Q: How can a small protein hold on to a site made mostly of beta strands, where backbone groups need hydrogen-bond partners and methionines and aromatic rings lie among charged side chains? The target is the LPS export ABC transporter periplasmic protein LptC from Cytophagales, and the design is a 71-residue minibinder.

Target: MNKHFFGFWAILLALLTLSACEEEKKDVNVFVSYEGPMMEADTILTYYSDSARLVLTLEADKQLEFESGDREFPEGLYLEFFNKEGEMEATLRCNYCYYEKEKMEYKAQGDVRVQNVESGEKLNTEELFWNPKTKKVYTEKFVRIESEGQILTGEGLDAAQDFSFYHIRTPKGTIELDEEEEEEEDSTGVDSTMMVAPITDIQ

Starting binder: MTREEAVAETLRLMLGPMARELGLDSVAEAKSVRYVPPAGSPDEPLDPEVDEMTLEQAEYLVRVLREYRAQ

Predicted complex (target, then binder):
């Protein structure tokens, strides 16, 4: 009786020891995400189309691709947006960009410039978020918009990606580049008293 | 496969998931494309000073990207 019981226990203990060794050899669930890029493309030009119609182009000197599906453009990017007639309608340029796949959102940084080709309106800012699925851009940063005869400034912006519509969240200033209105008012607005107005030294 | 075909396949494998998420088709051209193995990976890194990817380098990247995406 005692010999059989002892032998059984010794065999069982030996089996447990083997299992322990095997356990350490298994993939230790190391969920260490690789944070670096998986691929690098230099001097890349990408054409995006819908049913063979060009929708946008992306040009970059360097594009990094990550396992997450994230993308980095450490030297910036240049975008051209096309309308349904195949004409370029807007451009975007920046010095740095990061695409976050989980949000499907581009974060453009450093001298961000957007232009609508038809209207000639221009946006300058230091940071702009672009969601290509919603076709919208936004920022919380200072914005400068150049439109014919005006420079508009403010904090924050919401806009369409082609810049056909924009809204400055907190307007700060407007600079007129044309003086016509002031000069015309000076000559006419005073002149229910015409006799006196000419005395303002015509010379 | 030719070197040009191998480079194009590498670009397709890189761009495919994003273009699909946008509901768009995509085609890309690049001066060079290289695989960057994870830090501490046993894979030897490709020489980053090479201006153009060779056929052998492109075939390597295609194999790795296909194996990665097949998971």

A: The binder pairs its strand, residues 25 to 36, with the target's backbone between Met38 and Ser49. Its first helix covers side chains including the target's Met39, Tyr48 and Tyr106, while its second reaches the target's Met38, Met39 and Glu67. All structures and binding effects here are predicted by computation, not measured in a laboratory.

Q: With that binder as the reference, what does Tyr35Glu do?

A: It is predicted to be severely damaging. The tyrosine, on the binder's strand, only grazes the target's Met38, and the mutant has no reliable pose. So light a contact explains little, but the ring may support the binder's own fold.

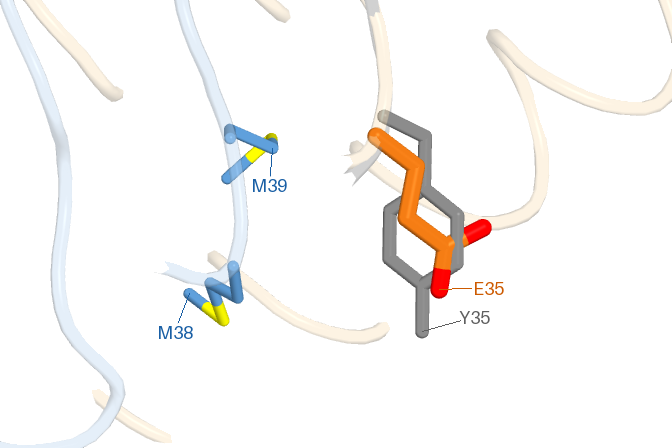
Tyr35Glu by the target's Met38 and Met39, with the old side chain gray, the new one orange and target residues blue. In every panel, a dashed line is a polar contact in that particular model; only those that persist from model to model count as bonds in the text.

Q: What about Ala28Lys, on the same strand?

A: Computed binding goes down. The alanine rests against the target's Ile44 and Thr46, where a long, charged side chain probably lacks room. The mutant cannot be placed with confidence.

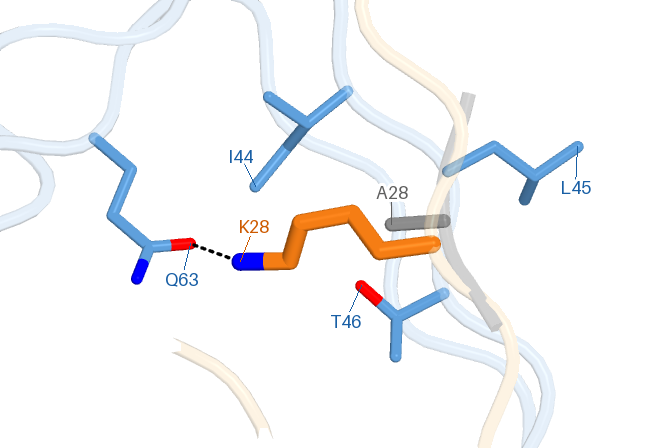
Ala28Lys with the target's Ile44, Leu45, Thr46 and Gln63.

Q: And Pro37Leu, in the loop just past the strand?

A: The predicted effect is negative. This proline has no lasting contact with the target, yet the pose becomes uncertain without it. Its rigid ring may help shape the strand's exit.

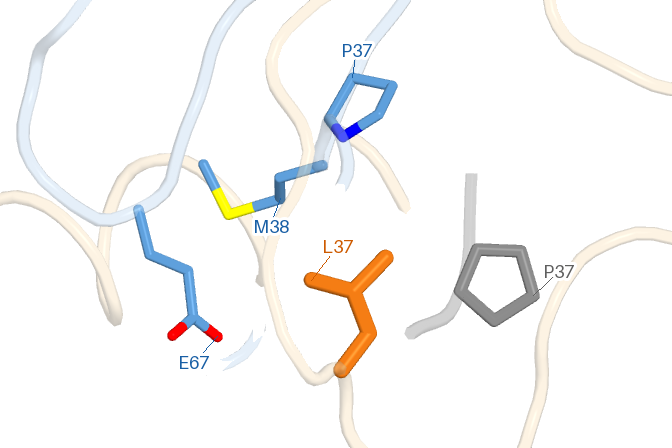
Pro37Leu laid onto the earlier pose, near the target's Pro37, Met38 and Glu67.

Q: How does Tyr68Asn fare in the second helix?

A: It is predicted to be beneficial, and this mutant becomes the reference. Where tyrosine leaned on the target's Glu67, asparagine hydrogen-bonds to that residue's backbone, and its own backbone bonds to the target's Lys101. The binder's Leu61 and Val64 now reach the target's Met38, and its Pro17 meets the target's Arg71, although its Ala28 and Ala30 leave the target's Ile44. A smaller, polar residue may let the helix settle closer.

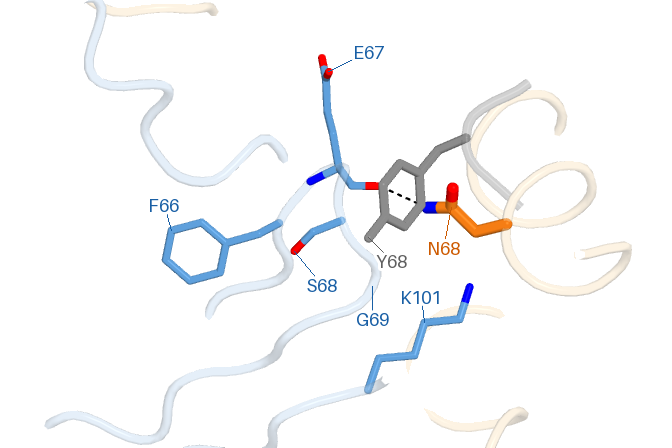
Tyr68Asn by the target's Glu67 and Lys101, with the old binder laid onto the new pose.

Q: With Asn68 in place, what comes of Val33Leu?

A: It is expected to reduce affinity sharply. The valine sits against the target's Met39, and leucine leaves no dependable pose. Leucine is larger and lacks the beta branching that suits a strand, and either difference could matter.

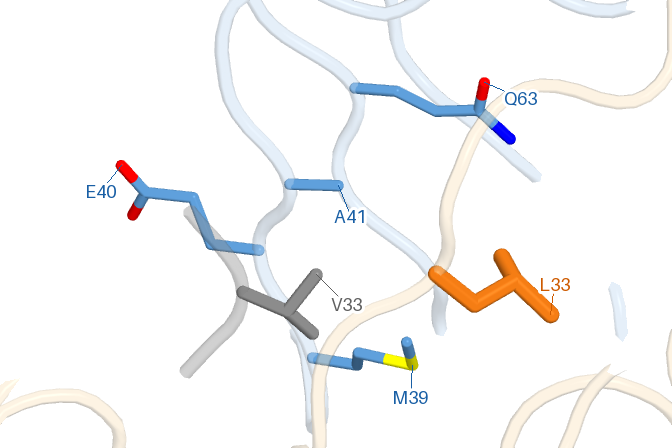
Val33Leu laid onto the earlier pose, beside the target's Met39, Glu40, Ala41 and Gln63.

Q: What happens with Leu22Phe, in the first helix?

A: This is predicted to be deleterious. Leucine nestles against the target's Pro132 and Lys133, whereas phenylalanine lies against its Trp130 and Gln161. The binder's Met18 also loses the target's Pro132, suggesting that the ring's new partners do not repay the lost cover on that loop.

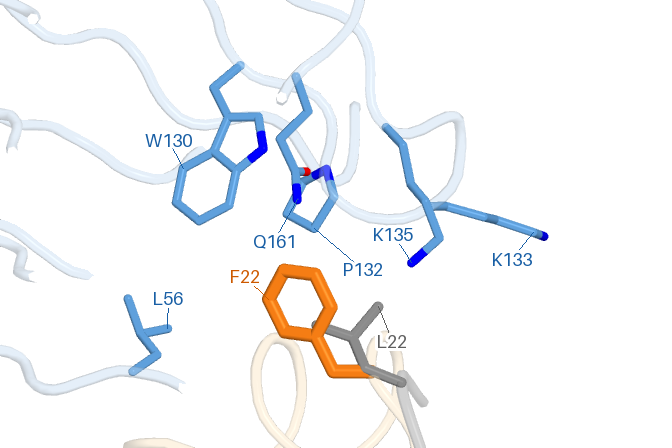
Leu22Phe with the target's Trp130, Pro132, Lys133 and Gln161.

Q: And Asp25Glu, where the binder's strand begins?

A: It is predicted to be neutral, so the reference stands. Both residues form a backbone hydrogen bond with the target's Ser49, which an extra methylene in the side chain leaves undisturbed.

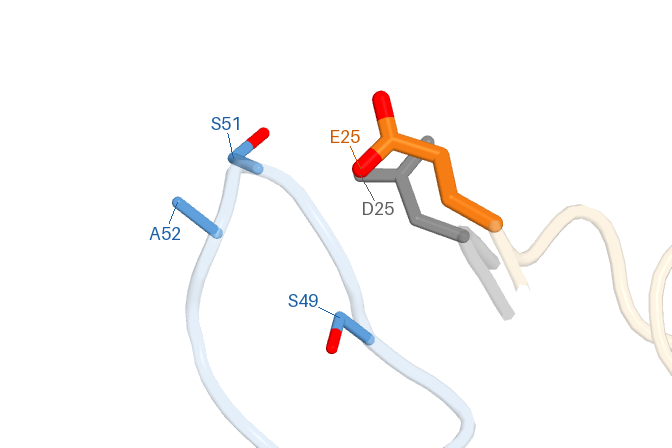
Asp25Glu near the target's Ser49, Ser51 and Ala52.

Q: What about Asp25Met?

A: Computed binding stays about level, and Asp25 is kept. The backbone bond to the target's Ser49 persists, and the negative charge appears dispensable.

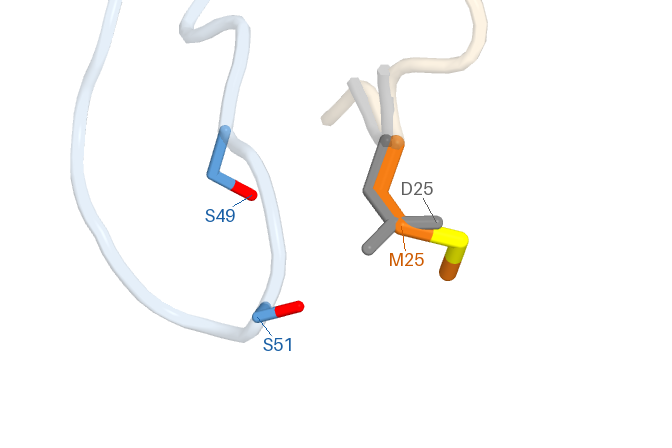
Asp25Met near the target's Ser49 and Ser51.

Q: What does Asn68Phe do?

A: Computed binding falls. Phenylalanine rests on the target's Glu67, as tyrosine did, and both of asparagine's hydrogen bonds vanish. The binder's Ala28 and Ala30 regain the target's Ile44, but its Met14, Leu61 and Leu65 lose the target's Gln63, Met38 and Glu65, respectively. Both aromatic rings thus seem to fit here less well than the small amide.

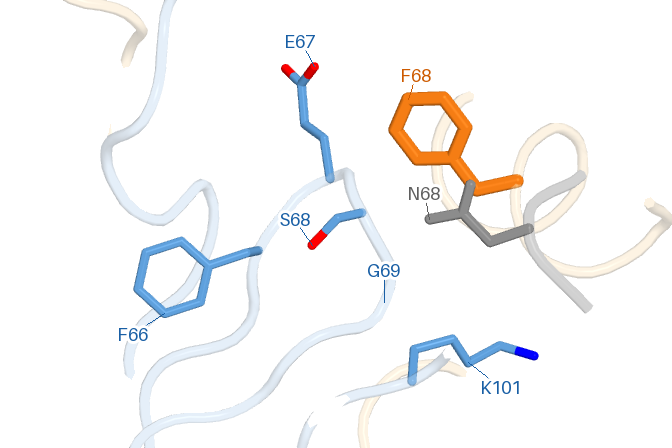
Asn68Phe with the target's Phe66, Glu67 and Lys101.

Q: How about Met14Ile, in the first helix?

A: It is expected to reduce affinity. Methionine touches the target's Met39, Ala41, Gln63, Leu64 and Glu65, and its backbone hydrogen-bonds to the target's Arg71. Isoleucine keeps only Met39 and Glu65, and the binder's Leu65 loses the target's Glu65. A shorter, branched chain probably cannot follow this surface as flexible methionine does.

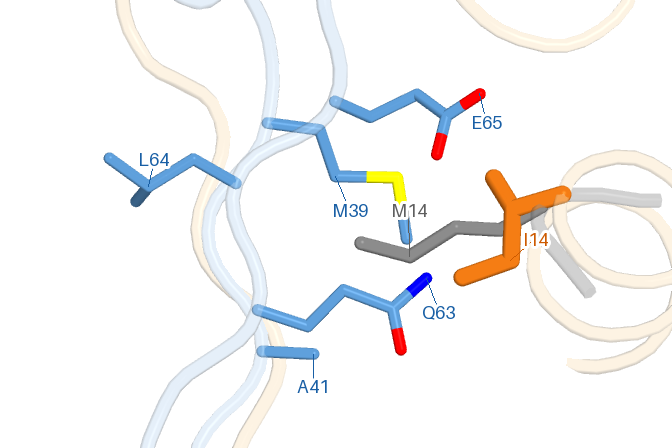
Met14Ile with the target's Met39, Ala41, Gln63, Leu64 and Glu65.

Q: And Val64Tyr, in the second helix?

A: The predicted effect is strongly negative. Valine lies against the target's Met38, while the mutant has no trustworthy pose. A bulky ring may crowd that contact or the binder's own core.

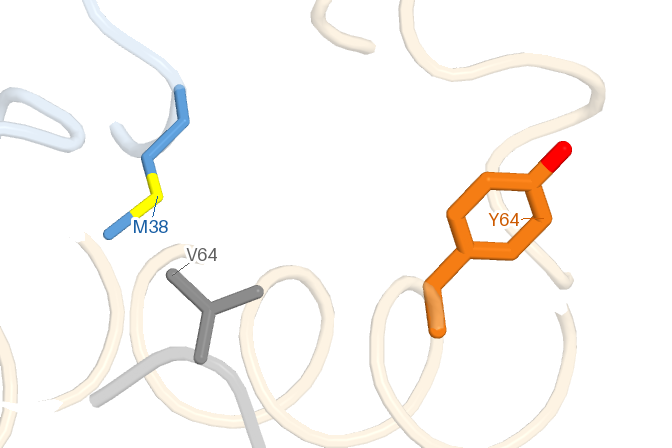
Val64Tyr laid onto the earlier pose, beside the target's Met38.

Q: What does Asp25Tyr give?

A: It is predicted to be damaging. The backbone bond to the target's Ser49 survives, so the contacts do not explain the drop. Lost charge alone is an unlikely cause, since methionine is tolerated.

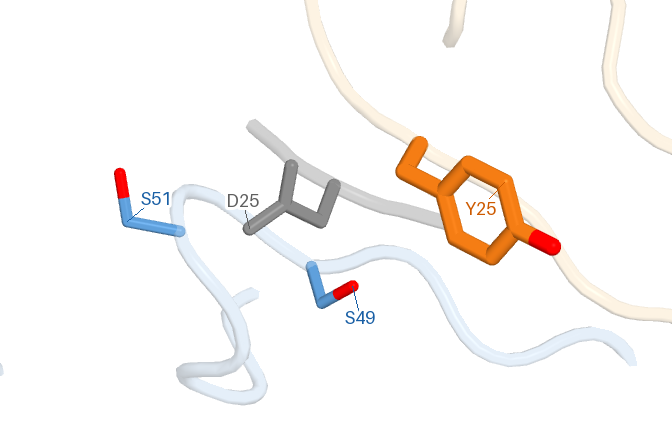
Asp25Tyr near the target's Ser49 and Ser51.

Q: What about Ala30Asp, midway along the strand?

A: Computed binding goes down steeply, and no firm pose emerges. The alanine only skims the target's Ala41, Asp42, Thr43 and Ile44. Aspartate is a poor strand former and may also bring charge too near the target's Asp42.

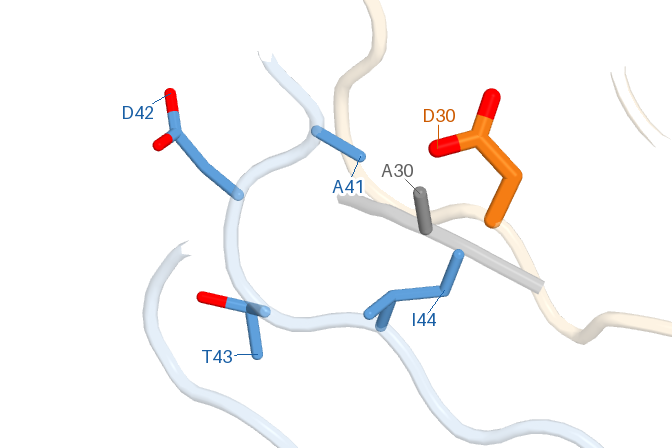
Ala30Asp with the target's Ala41, Asp42, Thr43 and Ile44.

Q: How does Tyr35Val turn out?

A: It is predicted to be highly deleterious. Tyrosine brushes the target's Met38, and valine brushes both Met38 and Met39. The binder's Ala30 gains the target's Ile44, but its Met14, Arg34 and Val36 stop packing against the target's Gln63, Glu40 and Met39, respectively. Since both glutamate and strand-friendly valine fare badly, the large ring may be what holds this region in shape.

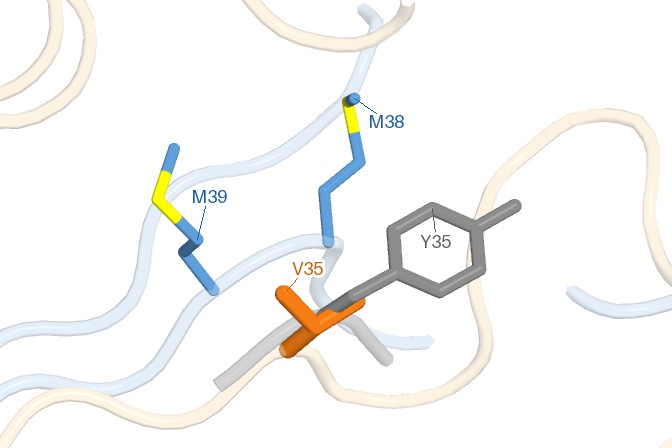
Tyr35Val by the target's Met38 and Met39, with the old binder laid onto the new pose.

Q: And Glu49Pro, in the binder's long loop?

A: It is expected to enhance affinity greatly, and the mutant becomes the reference. Neither residue keeps any regular contact with the target. Elsewhere, the binder's Leu15 takes over the target's Ala41 and Gln63 from its Met14. The binder's Tyr35 settles on the target's Met38, and its Thr10 leaves the target's Met39. Proline may stiffen the loop and so reposition the binding face, but the contacts do not establish the cause.

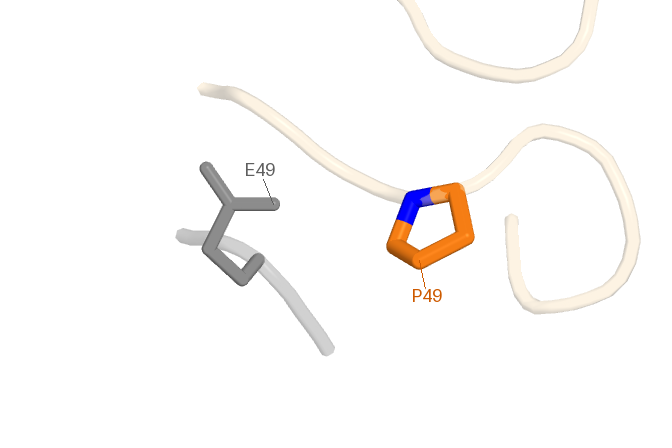
Glu49Pro with the old binder laid onto the new pose and no target residue close enough to draw.

Q: With Asn68 and Pro49 carried forward, what does Glu29Arg do?

A: It is predicted to be tolerated, with no clear gain, so Glu29 stays. Either residue bonds backbone to backbone with the target's Leu45, which probably explains why reversing the charge matters so little.

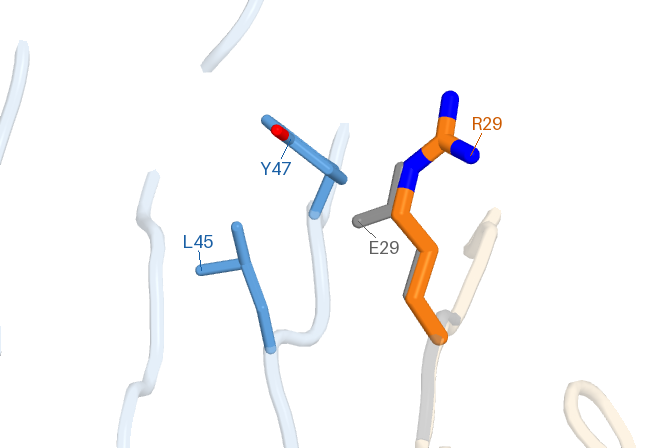
Glu29Arg beside the target's Leu45 and Tyr47.

Q: What about Leu15Asp, in the first helix?

A: Computed binding drops heavily. Leucine fits against the target's Ala41, Ile44 and Gln63, with a backbone hydrogen bond to its Tyr48. Aspartate has only a backbone bond to the target's Arg71. The binder's Met14 also bonds to that arginine, and its Ala28 and Ala30 pick up the target's Ile44, but its Glu21 and Arg69 lose the target's Tyr99 and Met39, respectively. Placing a carboxylate on this largely nonpolar patch is probably costly.

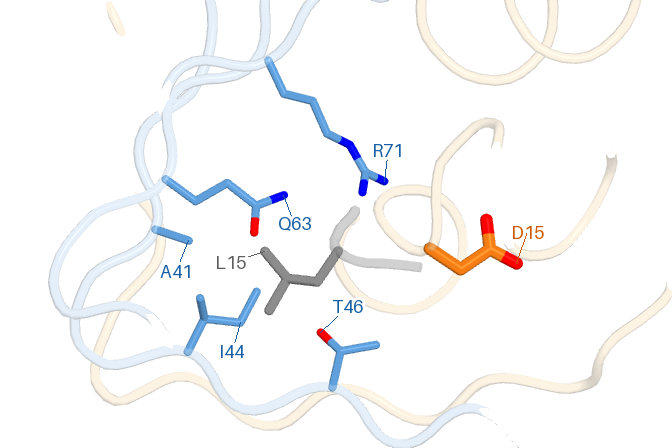
Leu15Asp with the target's Ala41, Ile44, Thr46, Gln63 and Arg71.

Q: And Leu22Asp?

A: The predicted effect is markedly negative. Aspartate hardly reaches the target's Pro132 and Lys133, which leucine covers. The binder's Arg69 also leaves the target's Met39 and comes near its like-charged Arg71. Taken with the phenylalanine result, this suggests a place for a medium-sized aliphatic chain, despite the nearby lysine.

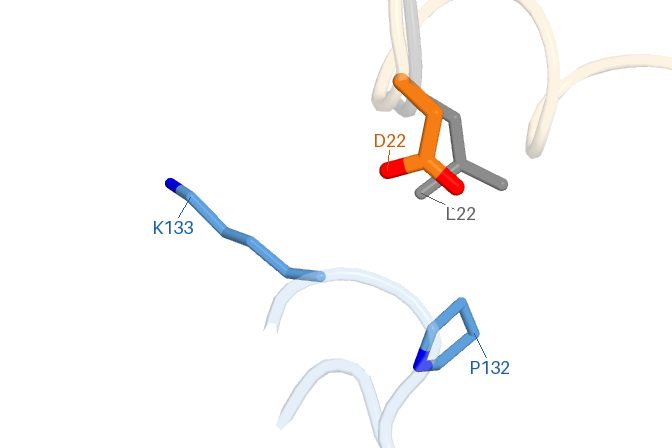
Leu22Asp with the target's Pro132 and Lys133.

Q: Which design comes out best overall?

A: Tyr68Asn + Glu49Pro, which is predicted to bind far better than the start and has a confidently modelled interface.

Its sequence: MTREEAVAETLRLMLGPMARELGLDSVAEAKSVRYVPPAGSPDEPLDPPVDEMTLEQAEYLVRVLRENRAQ

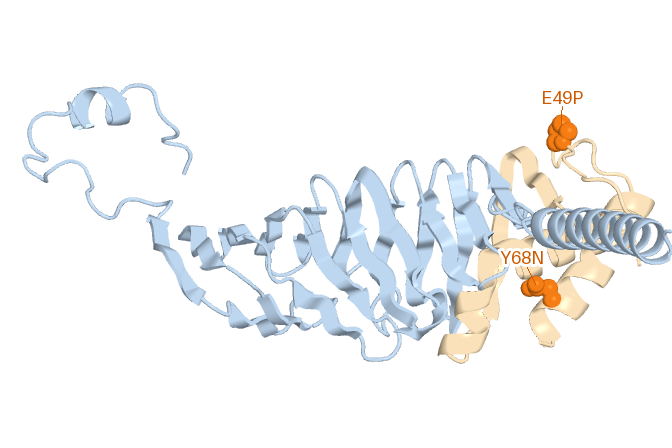
The whole final complex, with the target pale blue, the binder pale orange and the side chains that differ from the start as orange spheres.

Q: What does this target want from a binder?

A: The predictions favor a strand whose residues 25, 27, 29, 31, 32, 34 and 36 pair with the target's backbone from Ser49 back to Met38. On that strand, they favor small Ala28 and Ala30, beta-branched Val33 and aromatic Tyr35. Position 29 accepts either charge, and position 25 accepts glutamate or methionine but does worse with tyrosine.

In the binder's first helix, they favor flexible Met14 on the target's Met39, Leu15 on its Ala41, Ile44 and Gln63, and Leu22 on its Pro132 and Lys133. The binder's Met18 covers the target's Tyr48, Tyr106 and Trp130, though no mutant tests it.

Elsewhere in the binder, compact Val64, loop prolines at 37 and 49, and small, polar Asn68 are preferred. In the final model that asparagine rests on the target's Met39, so its earlier hydrogen bonds may not be essential. The predictions argue against charge at binder positions 15, 22, 28, 30 and 35, and against aromatic bulk at 22, 25, 64 and 68.